Interviewer: A tyrosine on one of the target's strands lies among the starting minibinder's helices. The target is the ATP synthase CF1 epsilon subunit from Mallomonadaceae.

Its sequence is: MLFFLATPESSIVQTKTTKIRVHLSSGVAEIYEEHQDLMGRIDNDLVEFETNFDNKIETSKYLVQEGVFVVSTKNTISVDLENSETAVYVYAKRVFEISSKAKSSLDIISKEYETKTSLLEREEQRLKEEQATKDNKTSASYELVKSSNLMLLKEDVEFLRKVILVIKELK

The binder starts as: GVRYEPNPGADEPDITPVGSSGRNARRVLEASRRLLRELRDPPPPEELRRRMQEAIEQAERALRRQQ

This is the structural model for those sequences.
Amino acid sequence: MLFFLATPESSIVQTKTTKIRVHLSSGVAEIYEEHQDLMGRIDNDLVEFETNFDNKIETSKYLVQEGVFVVSTKNTISVDLENSETAVYVYAKRVFEISSKAKSSLDIISKEYETKTSLLEREEQRLKEEQATKDNKTSASYELVKSSNLMLLKEDVEFLRKVILVIKELK
Amino acid sequence: GVRYEPNPGADEPDITPVGSSGRNARRVLEASRRLLRELRDPPPPEELRRRMQEAIEQAERALRRQQ
């Protein structure tokens, strides 16, 4: 079974796997070879995959921000064999590898978290004050756009908080 | 194979068979389409984008056939 993980900026993982676990808001999906094609949505959560090379089993883990995944089976024509090979594609806004190197990112991630948290607090305060003073210059579409931008900022802050928590739990 | 373990209190799964129909398949498809549009710049790697679009289009065709 093939596994591909990417963000808009780059391809992060391209490997052969034996098992993939996708953590969703609704539950956990374990994906194995030879299944009906699937699609799903990942909020801010974990994707794990298992590799087995030369009987050496290894597990890799990524924290994923706002992902979509697809399980797709394609017929691959190989010499003298007709095999369908399952591939799992995950496309996400952002990913963070949970590895031994993750601690080196703590300072950069913490600074981004503090910056975005401060920005979130200022935007919430500004919106609260605008609603309290109520003027007629604000349109419904302007308020909808501001509310949507606030939600995106909240999602970023929540993802960064999870990343920091995971890094601090590493030994 | 797929094994799915729902979280306590979860109502509808965030996973669906491609080509299925119904309310849950529509919900997952719409969320996936929305996310792909929001994550357009820079665009995803071309091969990955193509595979994702193919799966979404297959699901859309299946939903239309059920009407």

Designer: That tyrosine is Y91. The binder's two strands, meanwhile, pair with target backbone around V28 and M39. Every structure and binding effect here is computed, not measured.

Interviewer: With D14E+I15R+R51K, does the binder become less sticky?

Designer: Yes, less sticky by prediction, and no reliable pose emerges. Binder I15 normally rests against target L24, L38 and F69, a greasy patch that probably suits arginine poorly. The accompanying edits could also disturb hydrogen bonds to target S26 and Y89.

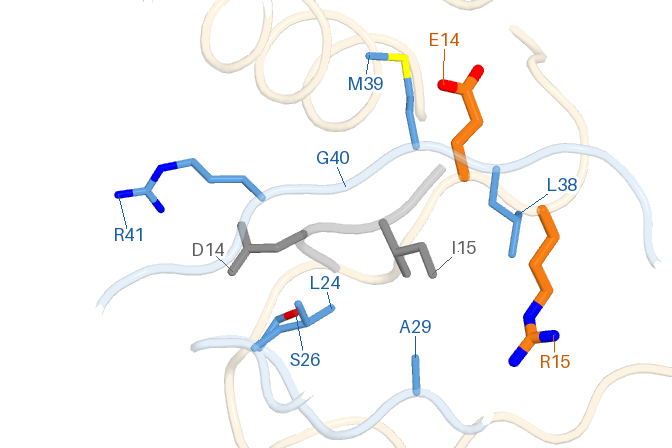
D14E and I15R, overlaid on the earlier pose near target L24, S26 and L38, with old side chains gray, new ones orange and target residues blue. Here and below, any dashes link polar atoms that lie close in one sampled model; the description keeps to bonds found in a majority of the models.

Interviewer: Is R3N+E12S+L29E a gain-of-binding mutant?

Designer: No, it is predicted to lose binding, and its placement is uncertain. Binder R3 bonds to target E30 through backbone, and the other two residues hardly reach the target, so contacts leave this unexplained.

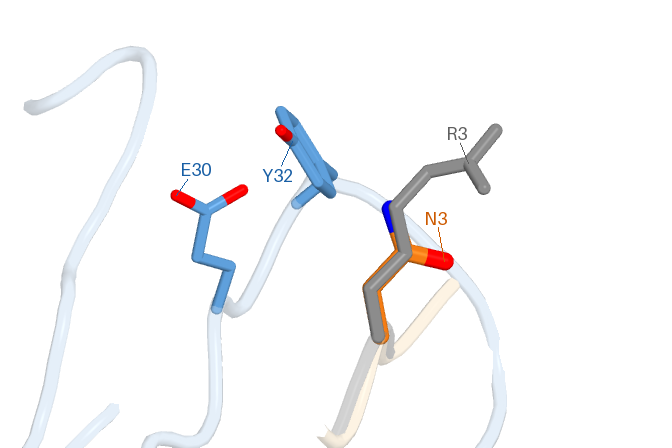
R3N beside target E30 and Y32.

Interviewer: How does S20P compare with the incumbent?

Designer: It binds more weakly in the model, without a dependable pose. This loop serine has no lasting target contact, so proline may restrict a bend the binder needs.

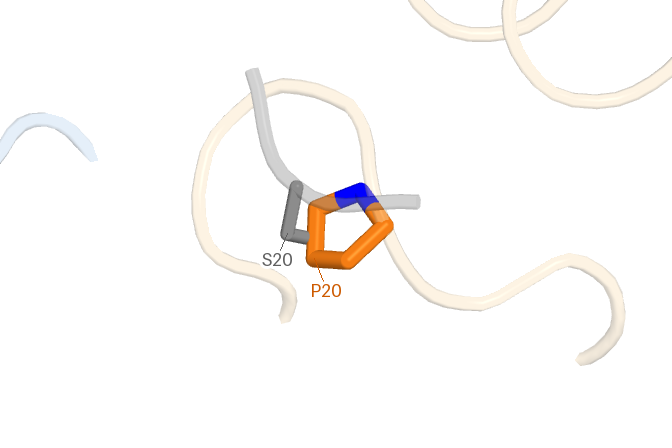
S20P, with no target residue close enough to draw.

Interviewer: Suppose L39A+P43A goes in. What happens?

Designer: Little change is expected, so the incumbent stays. Shortening helix residue 39 gives up target Y91 and K93 but keeps P8, while loop residue 43 still only grazes P8. Leucine's extra reach appears dispensable here.

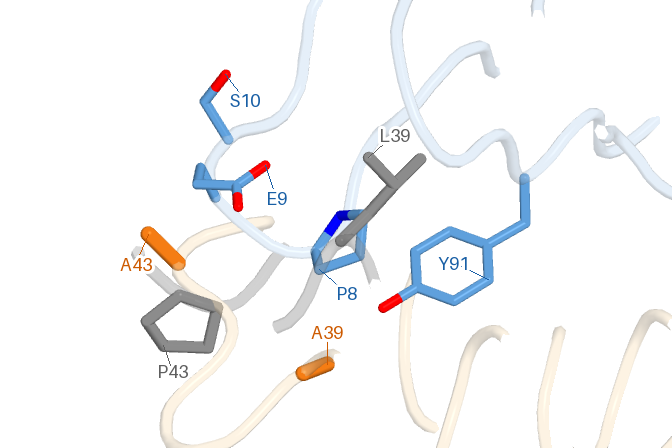
L39A and P43A near target P8 and Y91, with the old binder overlaid on the new pose.

Interviewer: Would you call R3Q+P17F+E38L stronger or weaker?

Designer: Much weaker, as predicted, with no trustworthy pose. Binder P17 sits against target Q36 and L38, where a bulky phenylalanine might disrupt the second strand, though neither other edit is cleared.

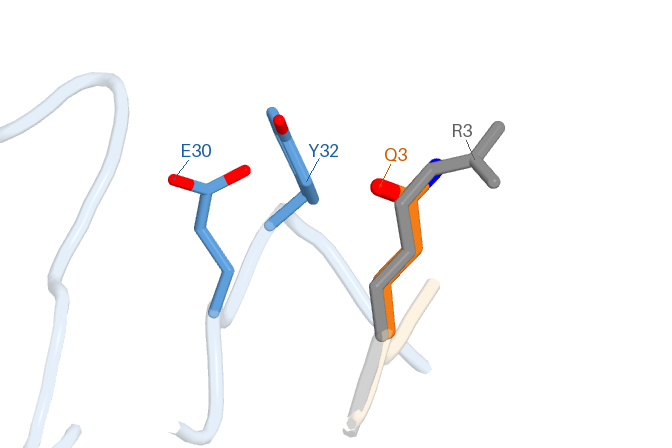
R3Q beside target E30 and Y32.

Interviewer: Does A10V+R23E+S32R make it less sticky?

Designer: Yes, the prediction is weaker, and the pose is unresolved. Small binder residues A10 and S32 fit against target S26 and V68 respectively, so larger replacements may crowd them.

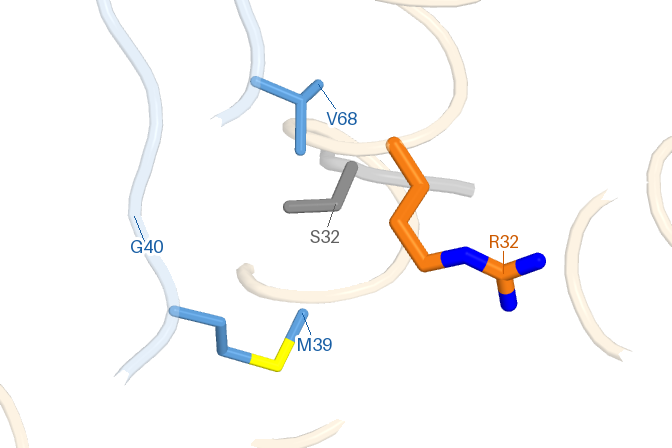
S32R, overlaid on the earlier pose near target M39, G40 and V68.

Interviewer: Does Y4R+V18M+L36V gain binding?

Designer: No, a large loss is predicted, with no convincing placement. Binder Y4 covers target S26 through A29 and hydrogen-bonds to S26, a fit arginine is unlikely to copy. Binder V18 and L36 also touch target L38 and Y91 respectively, so the blame may be shared.

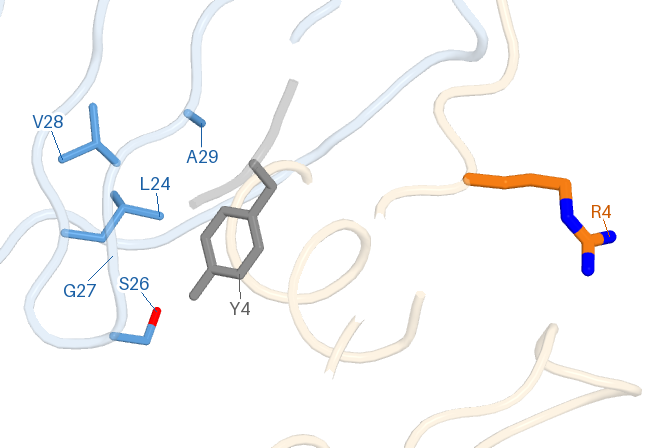
Y4R, overlaid on the earlier pose along target S26 through A29.

Interviewer: Describe how L35S+L39M+A55M binds.

Designer: More tightly than the incumbent, in the model, so all three edits carry forward. In the first helix, S35 trades nonpolar contact for hydrogen bonds to target R41 and E66, and M39 adds target A92 to P8, Y91 and K93. In the second, M55 reaches target D37 as well as V70. Serine plausibly suits the charged edge and flexible methionines the uneven surface, but no edit is isolated.

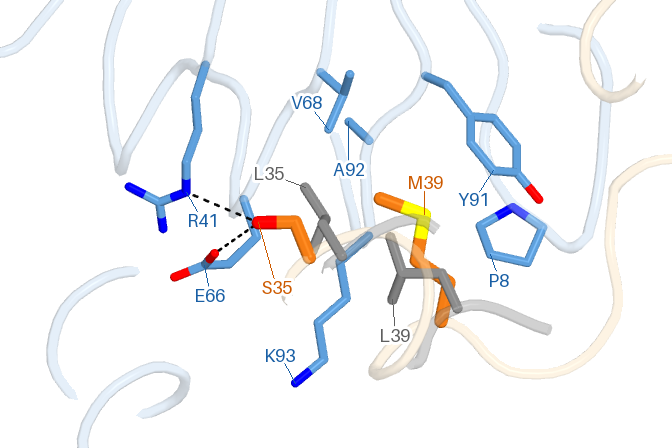
L39M and L35S near target R41, E66, Y91 and A92.

Interviewer: What would E5R+P43S+L48P do?

Designer: Predicted binding improves, making this the incumbent. Binder R5 keeps the backbone bond to target V28, S43 has no persistent contact, and P48 exchanges target F4 and Y89 for A6. Binder R49 now meets target Y91, but the contacts offer no clear explanation, and proline usually strains a helix.

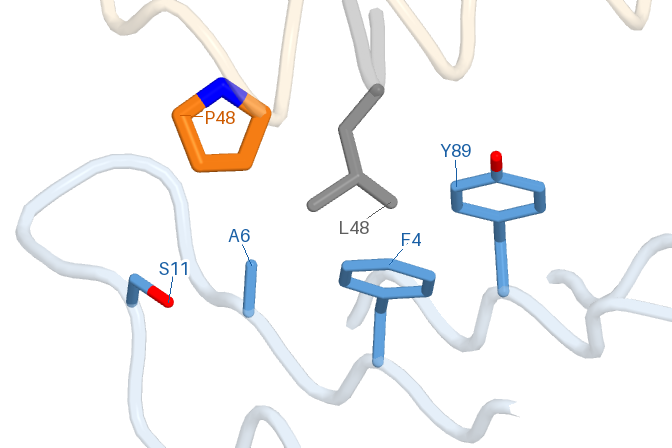
L48P near target F4, A6 and Y89.

Interviewer: Is G1N+P42G stronger or weaker?

Designer: Stronger by prediction, and both edits stay. Binder N1 retains backbone bonds to target Y32 and E33 and adds one to E34. Next to the new glycine, binder S43 forms a backbone bond with target P8, and P44 settles against P8 and Y91. A more flexible loop may allow this.

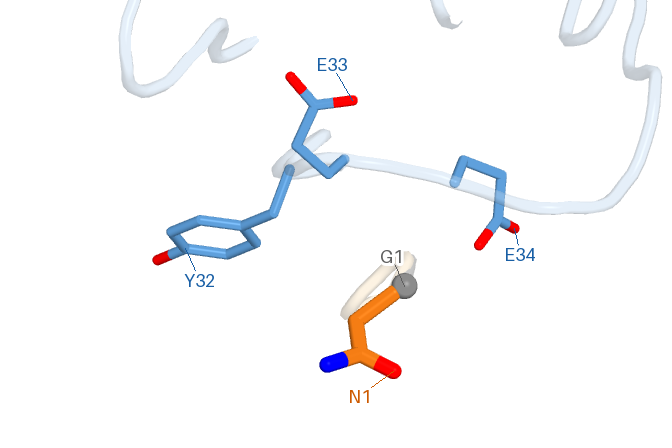
G1N beside target Y32, E33 and E34.

Interviewer: Is the M52F mutant less sticky?

Designer: Yes, in the model. Methionine reaches from the second helix across target V68 to V70 and Y89 to Y91. Phenylalanine instead lies by target A6, T7 and P8, and binder S43 loses its backbone bond. The rigid ring probably cannot fit methionine's space.

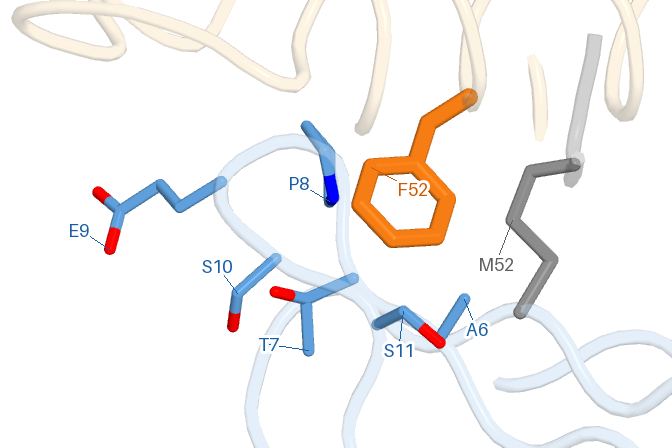
M52F near target A6, T7 and P8, with the old binder overlaid on the new pose.

Interviewer: Is N1G a gain?

Designer: No, it is predicted to be neutral, and N1 stays. Glycine also makes backbone bonds to target Y32, E33 and E34. That suggests P42G supplies the earlier improvement.

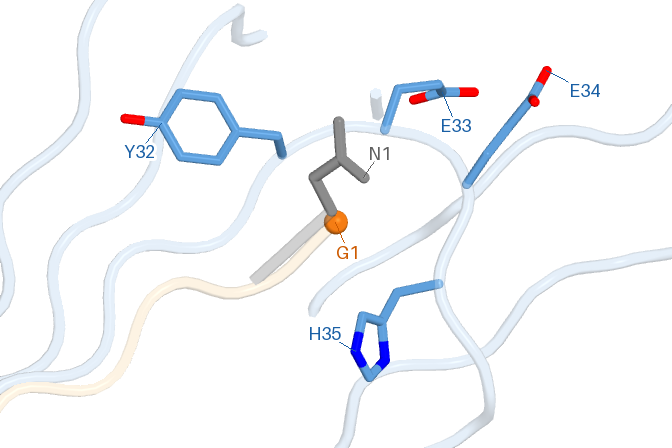
N1G beside target Y32 through H35.

Interviewer: How does S20P fare on this incumbent?

Designer: Its modelled binding is far weaker. Neither side chain holds a target contact, yet binder L36 leaves target V68 and binder E47 loses its hydrogen bond to target Y89. Stiffening this loop may displace the helices.

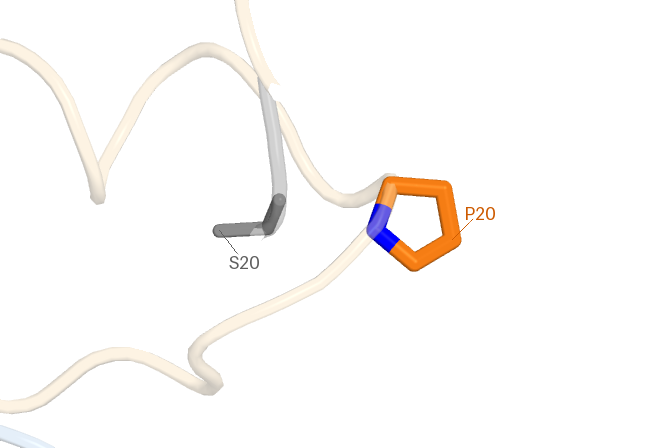
S20P, with no target residue within drawing range.

Interviewer: Suppose we introduce G42A+R51H?

Designer: Binding is expected to weaken. Binder R51 hydrogen-bonds to target S72 and lies against Y89, while the shorter histidine holds neither. A42 touches target P8, but binder S43 loses its backbone bond there, perhaps because the loop needs glycine's freedom. Either edit could matter.

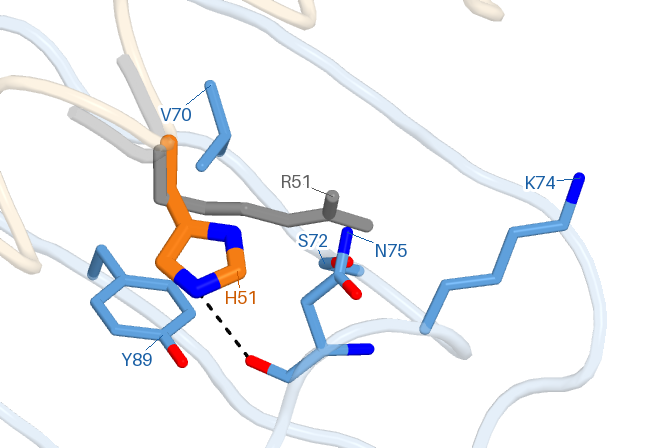
R51H near target S72, K74 and Y89.

Interviewer: Would P48L be stronger or weaker?

Designer: Stronger, the prediction says, and it becomes the incumbent. Proline touches target A6 and Y89, whereas leucine meets both Y89 and Y91 and probably steadies the helix. The earlier gain with L48P therefore likely comes from E5R, P43S or both.

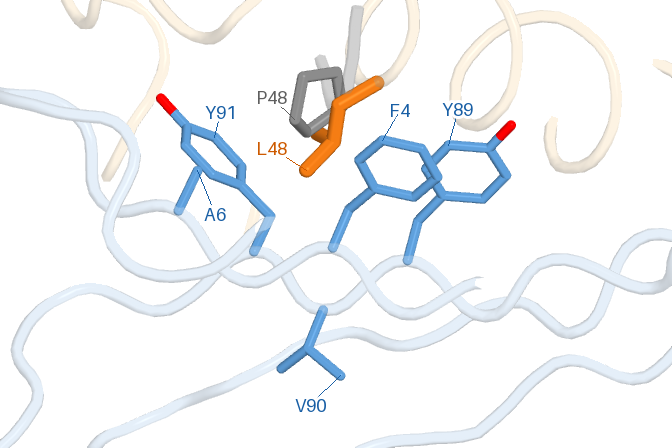
P48L near target A6, Y89 and Y91.

Interviewer: Does N1G+V18P+M39L reduce stickiness?

Designer: Yes, predicted binding drops sharply. Proline has no amide hydrogen, and P18 loses the backbone bond to target D37 along with contact to L38 and M39. That makes it the main suspect, since binder G1 keeps its backbone bonds and L39 keeps methionine's neighbours.

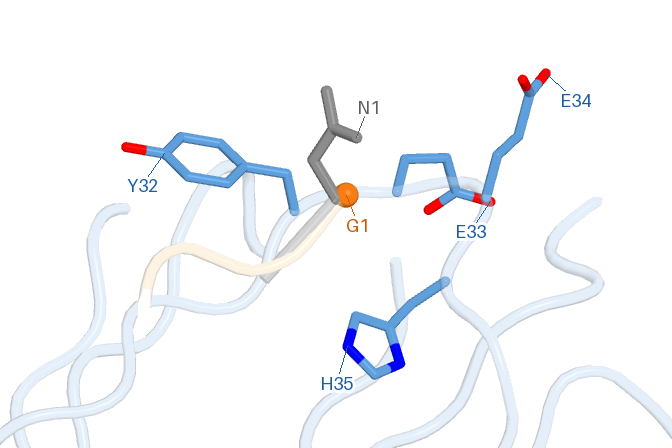
N1G beside target Y32 through H35.

Interviewer: Does T16V+M39L count as a gain?

Designer: No, the computed loss is large. Binder V16 keeps its backbone bond to target M39 but no longer nestles against it. Binder L39 retains the same partners, while binder S43 loses its backbone-to-backbone bond with target P8. Leucine's branching might shift the loop, but the two edits cannot be separated.

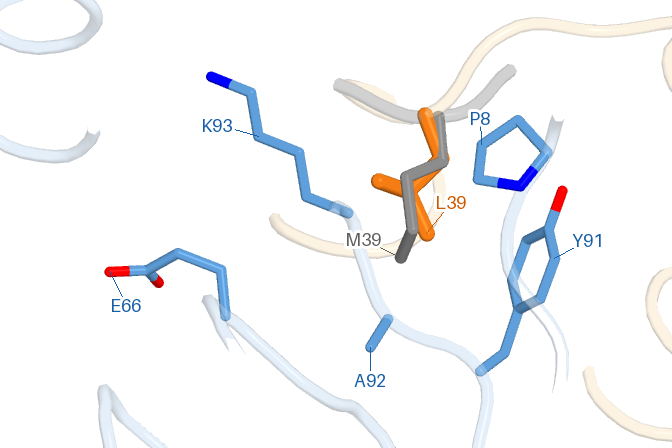
M39L near target P8, Y91, A92 and K93.

Interviewer: Describe the binding of N1G+I15P+S35L.

Designer: It is predicted to be far weaker. Binder P15 keeps target F69 but leaves L24 and L38, and neighbouring binder D14 loses hydrogen bonds to target S26. Binder L35 gives up target R41 and turns up by P8 and Y91, suggesting a shifted helix. N1G is neutral alone, so the other two edits are likelier causes.

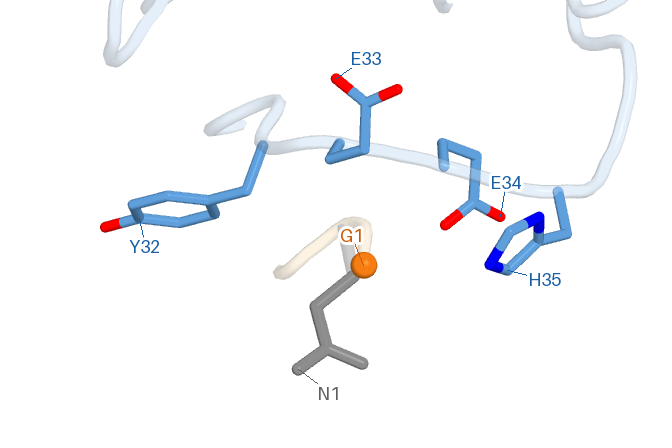
N1G beside target Y32 through H35.

Interviewer: Which design comes out best?

Designer: The incumbent after P48L, which carries G1N+E5R+L35S+L39M+P42G+P43S+A55M relative to the start. Its predicted binding is far better, and its modelled interface is confident.

Its sequence is: NVRYRPNPGADEPDITPVGSSGRNARRVLEASRRSLREMRDGSPPEELRRRMQEMIEQAERALRRQQ

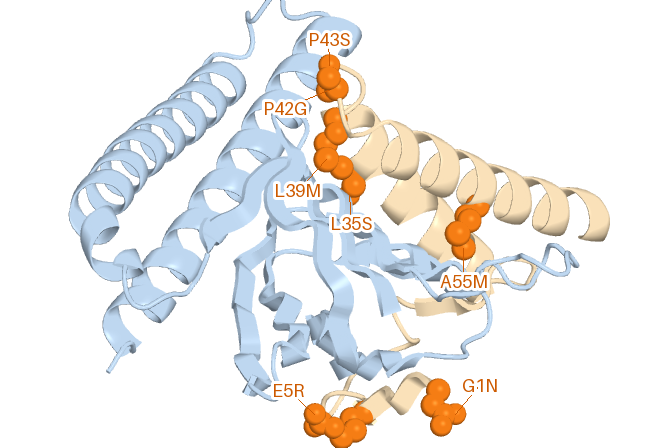
The final complex, with the target pale blue, the binder pale orange and side chains that differ from the start as orange spheres.

Interviewer: What does this target want from a binder?

Designer: The predictions favor intact backbone pairing along both binder strands, with aromatic Y4 and polar N7 and D14 around target S26, and nonpolar I15 and V18 against target L38. On the helices, they favor flexible M52 and aliphatic L48 against target Y89 and Y91, and long, polar R51 reaching target S72. Small, polar S35 and methionines at binder positions 39 and 55 are favored as a group, and glycine at 42 seems to help the loop meet target P8. Binder position 1 accepts glycine or asparagine.

They disfavor proline at binder positions 20 and 48, and phenylalanine at 52. Less certainly, because these come with other edits, they argue against proline at 15 or 18, arginine at 4, 15 or 32, and a return to leucine at 39.